# Nanobody design against an Hpt domain-containing protein

Target, an Hpt domain-containing protein from uncultured Sulfitobacter sp.: MKEPLEAAPEQSAVKAFSRMAPATVAEMLTIFPEEKLVDLVRKYVTDTSERLAKITEAGAAHDAKTIGEQAHSIKGSSLVLGFTDMAELARALEHRAREGQPCDDIISQIRSELADLVTCL

Starting nanobody, numbered sequentially: QVQLVESGGGLVQAGGSLRLSCAASGYTGSITFRGWYRQAPGKERELVAGILLGLDALYYADSVKGRFTISRDNAKNTVYLQMNSLKPEDTAVYYCAAYDQGRNPRLYWGQGTQVTVSS

Predicted starting complex, target first:
């Protein structure tokens, strides 16, 4: 008996794509093969984790400038991949850091969003 | 709108090298991807190498890994493709491309530059 000729696309689809804006997923897949887009999402997770670590250190040091710079970078990479919820959180963090406002609740939300995304990989 | 101009194509012997350049002009504020595609006669256009700008992530087709290097000069708004150890199967028209993720997302293309690799 022959194995199925093709697997359903849903089994190879990364759950992480469901957390991206649908239009962005469609457009990225016109540029990249699916497996390469998965690699880009994994890179995004790694880079964002490193930036959050820097933000945590900067918070302990009362270094609002570094928090703002890291938030700005998270916003940019989030917009490119269509992680719009993360982009909005990063924008809010950048704004609060610039204004000298408390950041801990937004940092926690960003960490939670990233953790959720990791479970989809 | 962005405009893209390629240069650097030509005829080269197998084993040789070429460097392609792609200068961008016009509005580039919503460009999220710069890359190189190629099209050989009778074949579909294929992505060869690319940069996803927001992530600084690089992409290479398996057929060119280790031989081609994409790089970027932000001051000149220019992307390069260094092509080493060229093979006859690399013969194609090479196009640079830019993806504009603005209000009307689309790929923009250069005019293409011929690369011919002789045995």
């Amino acid at each position: 008996m022959k194995e199925p000729l093709e697997a359903a696309p849903e089994q190879s689809a990364v759950k992480a794509f469901s957390r991206m804006a649908p239009a962005t997923v469609a457009e990225m897949l016109t540029i990249f093969p699916e497996e390469k887009l998965v690699d880009l999402v994994r890179k995004y997770v790694t880079d964002t984790s490193e930036r959050l670590a820097k933000i945590t250190e900067a918070g302990a040091a009362h270094d609002a400038k570094t928090i703002g710079e890291q938030a700005h970078s998270i916003k940019g990479s989030s917009l490119v991949l269509g992680f719009t919820d993360m982009a909005e959180l990063a924008r809010a963090l950048e704004h609060r850091a610039r204004e000298g406002q408390p950041c801990d609740d937004i940092i926690s939300q960003i960490r939670s969003e990233l953790a959720d995304l990791v479970t989809c990989l | 709108q962005v405009q893209l101009v390629e240069s650097g194509g030509g005829l080269v012997q197998a084993g040789g090298s070429l460097r392609l350049s792609c200068a961008a002009s016009g509005y580039t504020g919503s460009i999220t991807f710069r890359g190189w595609y190629r099209q050989a006669p009778g074949k579909e256009r294929e992505l060869v190498a690319g940069i996803l700008l927001g992530l600084d992530a690089l992409y290479y087709a398996d057929s060119v890994k280790g031989r081609f290097t994409i790089s970027r000069d932000n001051a000149k708004n220019t992307v390069y493709l260094q092509m080493n150890s060229l093979k006859p199967e690399d013969t194609a028209v090479y196009y640079c491309a830019a993806y504009d993720q603005g209000r009307n997302p689309r790929l923009y293309w250069g005019q293409g530059t011929q690369v011919t690799v002789s045995s």

All structures and binding outcomes here come from computation, not experiment.

## Trial 1: Y99K

Binder Y99, in CDR3, hydrogen-bonds to target E27 and packs against E27 and I31. The Y99K variant is predicted to perform worse than the parent, here the starting design. It has no reliable pose. Lysine could pair with E27, but probably cannot replace the ring's packing.

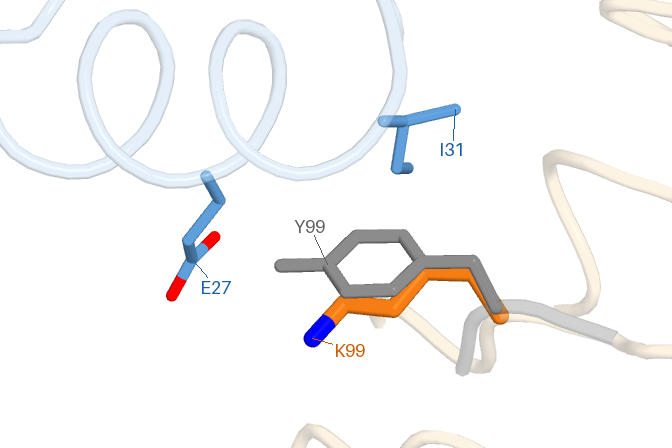
Y99K laid onto the parent's pose near target E27 and I31, with the old side chain gray, the new one orange and target residues blue. These views use one predicted model apiece and draw its polar contacts as dashes; the text goes by what most predictions agree on, which may be fewer bonds.

## Trial 2: T32W, Y99W

In CDR1, binder T32 touches target V80, while Y99 contacts E27 and I31. These replacements leave predicted binding about as it is, and the parent stays. W32 adds target M28 and I31; W99 keeps the packing but loses the hydrogen bond. Gain and loss may cancel.

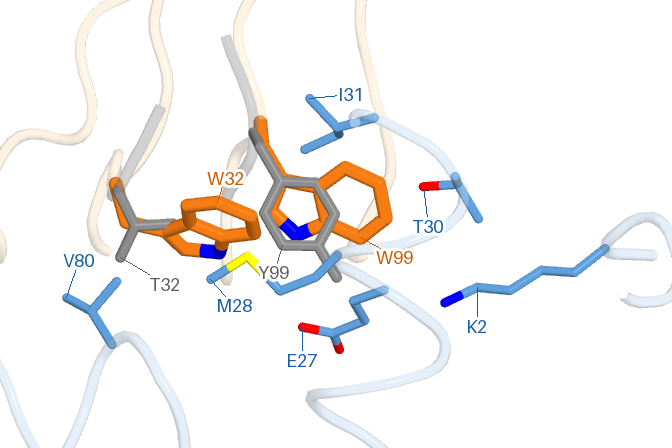
T32W and Y99W with target E27, M28, I31 and V80.

## Trial 3: T32M, G54Y

Binder T32 rests on target V80, and G54 in CDR2 grazes S77 and V80. The pair is classed as reducing predicted affinity and is dropped. M32 keeps V80, Y54 meets target G76, S77 and V80, and binder Q101 gains a hydrogen bond to the V80 backbone. These added contacts do not explain the decline.

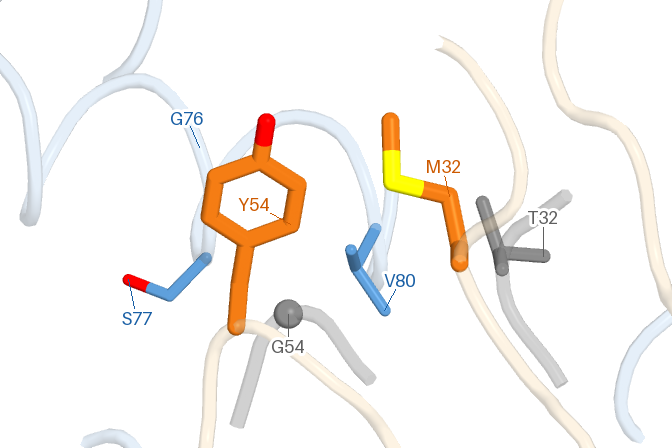
T32M and G54Y with target G76, S77 and V80.

## Trial 4: L52A

Binder L52, in CDR2, sits against target M28, L40 and V80. The predicted outcome of L52A is a loss of binding, so leucine stays. The variant cannot be placed confidently; alanine is probably too short to fill this hydrophobic patch.

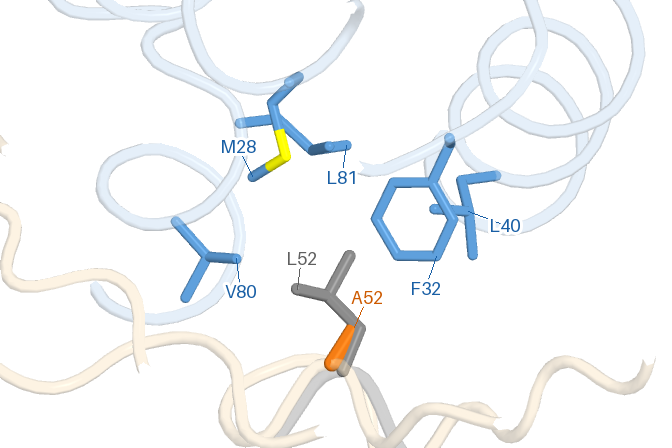
L52A with target M28, F32, L40, V80 and L81.

## Trial 5: L55V, D56F, Q101Y

In CDR2, binder L55 packs against target L40, Y44, S77 and L81, and D56 brushes K43. Q101 in CDR3 lies at the edge of T24, L79 and V80. For this combination, predicted binding is much lower, and the parent stands. No dependable pose emerges. Shortening residue 55 may cost packing, but no replacement can be singled out.

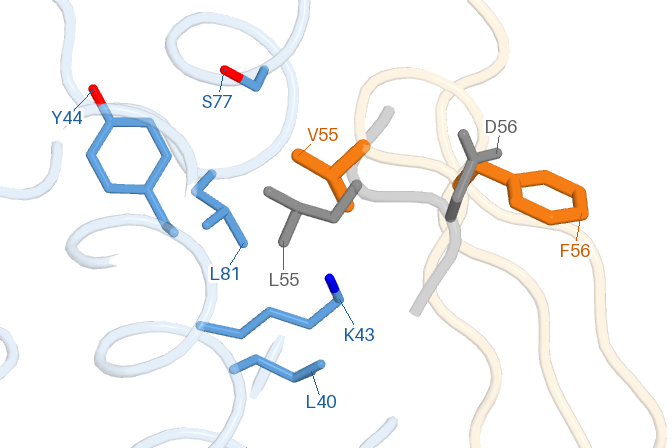
L55V and D56F with target L40, K43, Y44, S77 and L81.

## Trial 6: T32L, Q101R

Binder T32 contacts target V80, while Q101 only skims T24, L79 and V80. The pair is a big winner for predicted binding and becomes the parent.

L32 touches target M28 and V80. R101 packs against E27 and V80, forms a salt bridge with E27, and hydrogen-bonds to the backbone of L79 and V80. Binder Y37 gains a hydrogen bond to the target I31 backbone, L55 trades Y44 for V80, and L52 leaves M28. Arginine's long reach and multiple donors plausibly suit the acid and backbone carbonyls, though this trial cannot divide the credit.

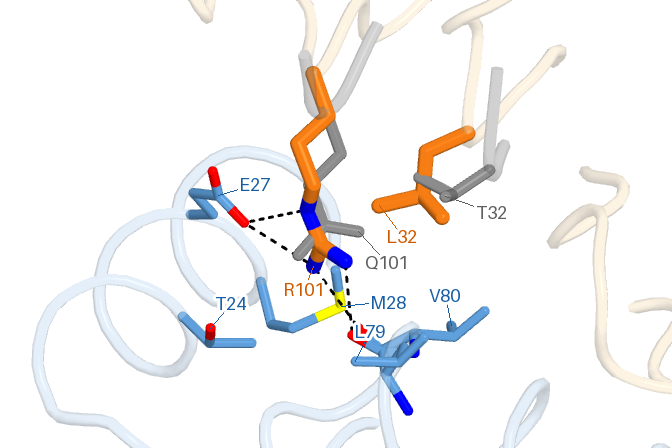
T32L and Q101R with target E27, M28, L79 and V80.

## Trial 7: Y59Q, R101S

Binder Y59, in CDR2, leans on target F32, and R101 links E27 with L79 and V80. The variant is predicted to perform far worse than the parent and is discarded. Its pose is uncertain. Serine cannot span arginine's partners, and glutamine may cover F32 poorly.

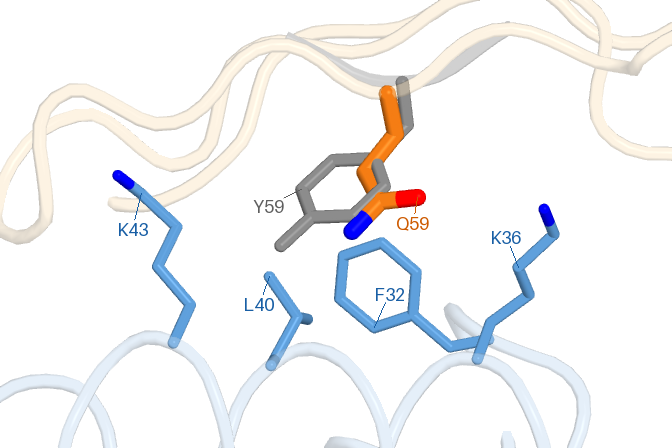
Y59Q with target F32, K36, L40 and K43.

## Trial 8: G54R, L55I, Y59R

Binder G54 lightly touches target S77 and V80, L55 contacts S77, V80 and L81, and Y59 meets F32. These replacements sharply weaken predicted binding, and none is kept. No trustworthy pose results. Added positive charge may be unwelcome near target K36 and K43, and isoleucine's branching may fit poorly.

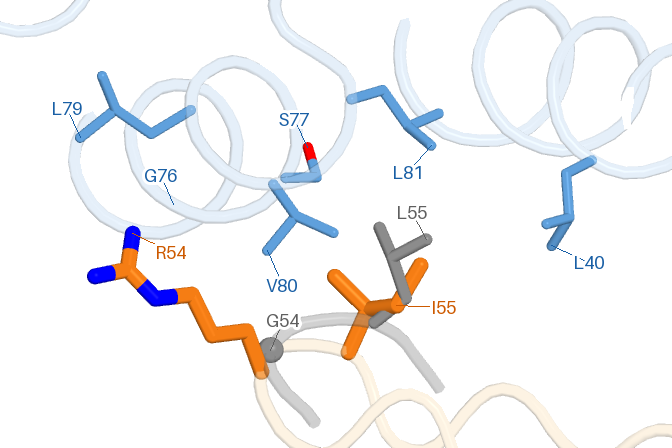
G54R and L55I laid onto the parent's pose near target S77, V80 and L81.

## Trial 9: Y59D, Y99L, R101K

Binder Y59 contacts target F32, Y99 covers E27 and I31, and R101 bonds to E27, L79 and V80. The set is classed as strongly reducing predicted affinity, leaving the parent unchanged. The variant lacks a credible pose. Lysine retains the charge but has fewer donors than arginine; losing both rings may matter too.

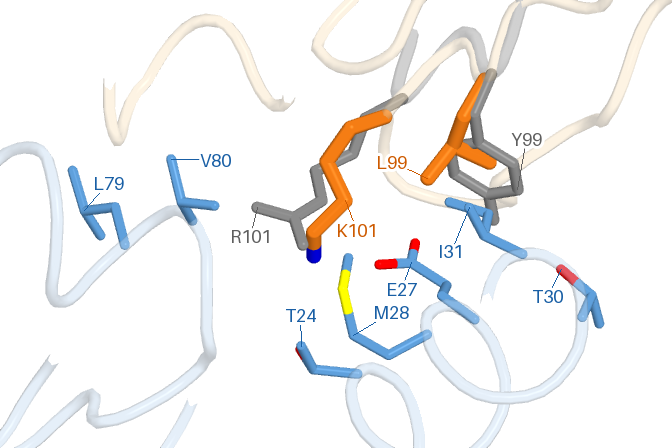
Y99L and R101K laid onto the parent's pose near target E27, I31, L79 and V80.

## Trial 10: R101L

Binder R101 ties target E27 to the backbone of L79 and V80. The predicted outcome of R101L is a large loss of binding, so arginine stays. No convincing pose remains. Leucine offers packing but neither charge nor side-chain hydrogen bonds, so this lone replacement suggests that the polar contacts are central.

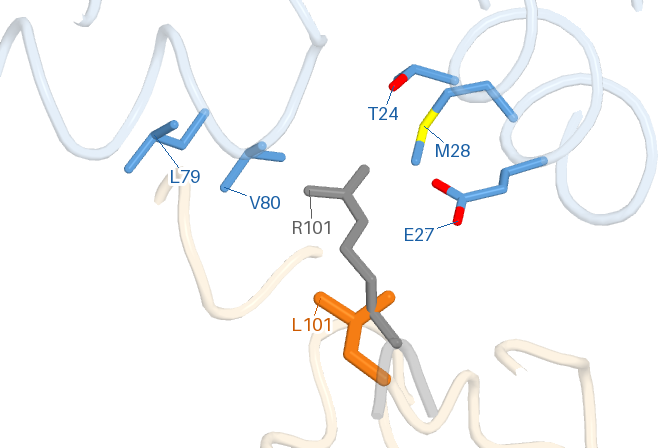
R101L laid onto the parent's pose near target E27, L79 and V80.

## Trial 11: L52F, L55S, Y59L

Binder L52 touches target F32, L40 and V80; L55 touches S77, V80 and L81; Y59 touches F32. For this trio, predicted binding is far lower, and the parent is retained. The placement is unreliable. Phenylalanine may crowd position 52 while serine underfills 55, but their effects are not separated.

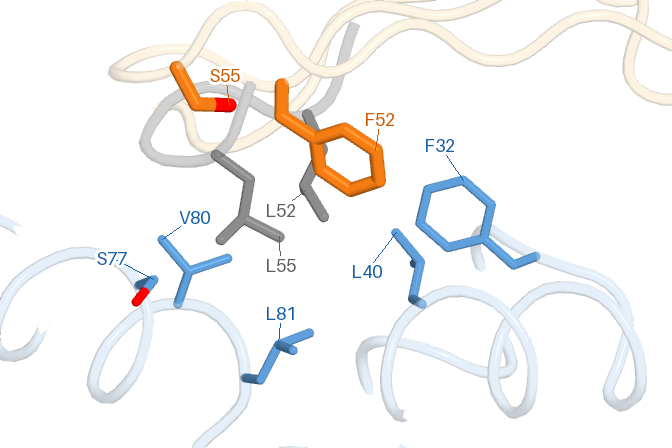
L52F and L55S laid onto the parent's pose near target F32, L40, S77, V80 and L81.

## Trial 12: L32K, L55S

Binder L32 lies against target M28 and V80, and L55 against S77, V80 and L81. The pair is a loser for predicted binding and is set aside. K32 makes no stable contact, and S55 keeps only V80. Binder A57 loses target K43 and R101 loses its hydrogen bond to V80, although L52 gains M28 and L107 gains T30. Polar side chains probably suit these largely nonpolar spots poorly.

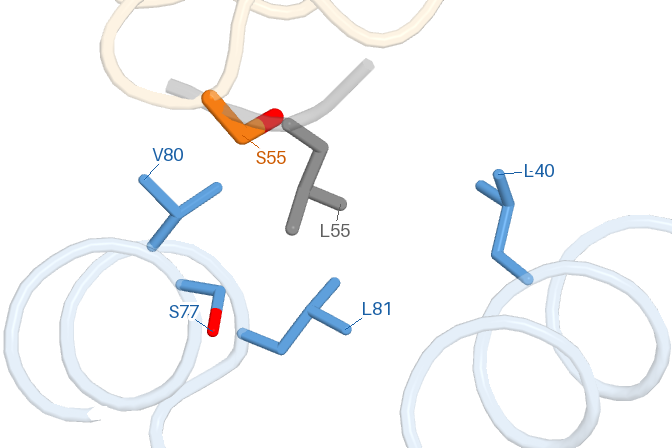
L55S with target L40, S77, V80 and L81.

## Trial 13: L32I

Binder L32 packs against target M28 and V80. The L32I variant is predicted to perform better than the parent and takes its place. I32 only grazes target E27 and M28, while binder L55 regains Y44. Direct contacts do not explain the gain; isoleucine may help indirectly, by changing how the loops settle.

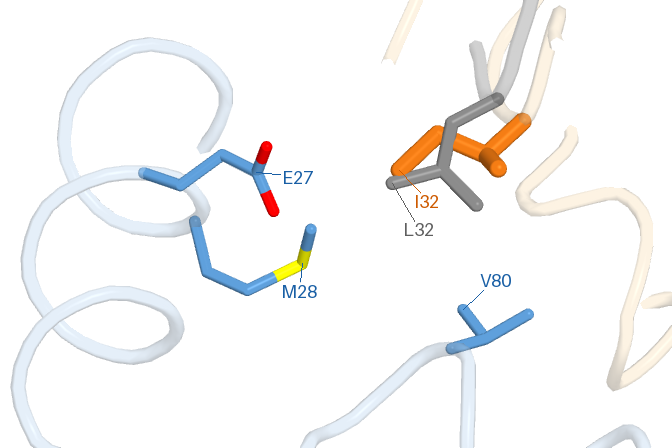
L32I with target E27, M28 and V80.

## Trial 14: Y99H

Binder Y99 hydrogen-bonds to target E27 and packs against E27 and I31. Y99H leaves predicted binding essentially as it is, and tyrosine stays. H99 preserves those interactions, though binder L55 loses target Y44. A smaller ring that can donate a hydrogen bond apparently suffices.

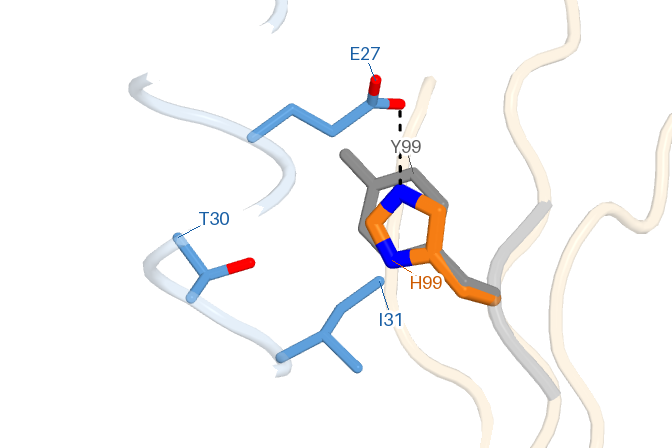
Y99H with target E27, T30 and I31.

## Trial 15: L55F, Y59L, P105A

Binder L55 contacts target Y44, S77 and L81, Y59 contacts F32 and K36, and P105 in CDR3 brushes E27. The set is classed as enhancing predicted affinity and becomes the parent.

F55 keeps leucine's partners and adds target K43 and D47, L59 keeps tyrosine's and adds L40, and A105 remains peripheral. Binder L47 gains target P33, and L52 gains L81. Broader packing by CDR2 is a likely reason, though no replacement is isolated. Y59L also appears in trial 11, so the decline there may stem from its companions.

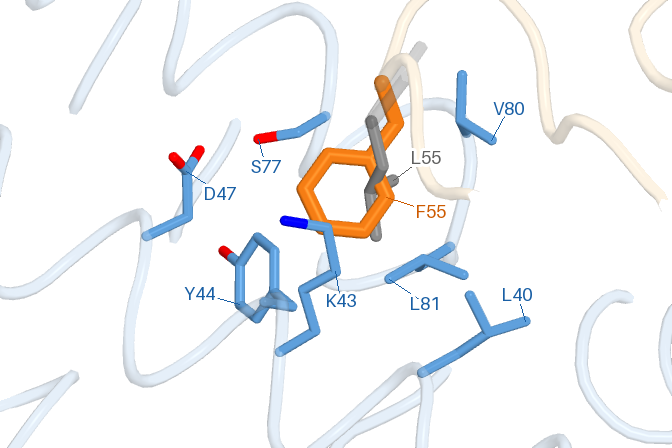
L55F with target K43, Y44, D47, S77 and L81.

## Trial 16: F33I, L59I, L107S

Binder F33 in CDR1 packs against target I31 and F32, L59 against F32, K36 and L40, and L107 in CDR3 skims T30. The predicted outcome is a loss of binding, and the parent holds. I33 keeps its partners, I59 loses F32, and S107 has no lasting contact. Thinner coverage of target F32 may be responsible.

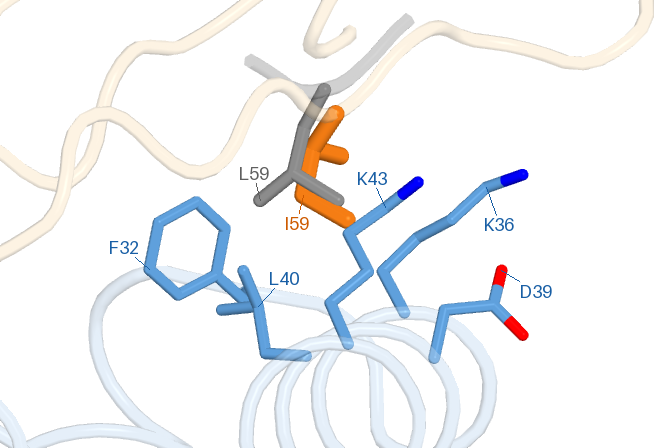
L59I with target F32, K36 and L40.

## What the target favors

The best design comes from trial 15 and carries T32I, L55F, Y59L, Q101R and P105A. It has a confident modelled interface and is predicted to bind far better than the start.

Final sequence: QVQLVESGGGLVQAGGSLRLSCAASGYTGSIIFRGWYRQAPGKERELVAGILLGFDALLYADSVKGRFTISRDNAKNTVYLQMNSLKPEDTAVYYCAAYDRGRNARLYWGQGTQVTVSS

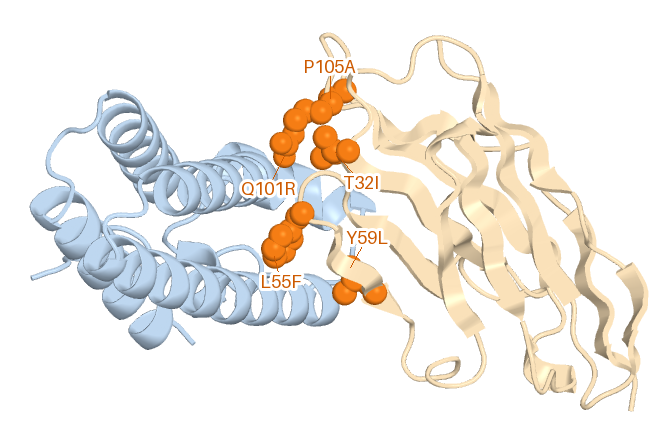
The final complex, with the target pale blue, the binder pale orange and side chains that differ from the start as orange spheres.

The predictions favor a polar anchor in CDR3: arginine at binder 101, bridging target E27 and the L79 and V80 backbone. Beside it, position 99 suits a ring over E27 and I31, with tyrosine and histidine comparable.

They also favor broad hydrophobic packing. Binder L52 covers target F32, L40, V80 and L81, and F55 lies against Y44, L81 and their neighbors. Binder F33, L47 and L59 surround target F32. At binder 32, isoleucine beats leucine despite little direct contact. In the final model, framework Y37 hydrogen-bonds to the target I31 backbone, and Y60 and D62 make polar contacts with K36, though these positions are untested.

The predictions disfavor leucine at binder 101, lysine at 99 and alanine at 52. With less certainty, since they appear only in combinations, they also disfavor serine or lysine at 101, lysine at 32, small or beta-branched residues at 55, bulky residues at 54, and glutamine or charged residues at 59.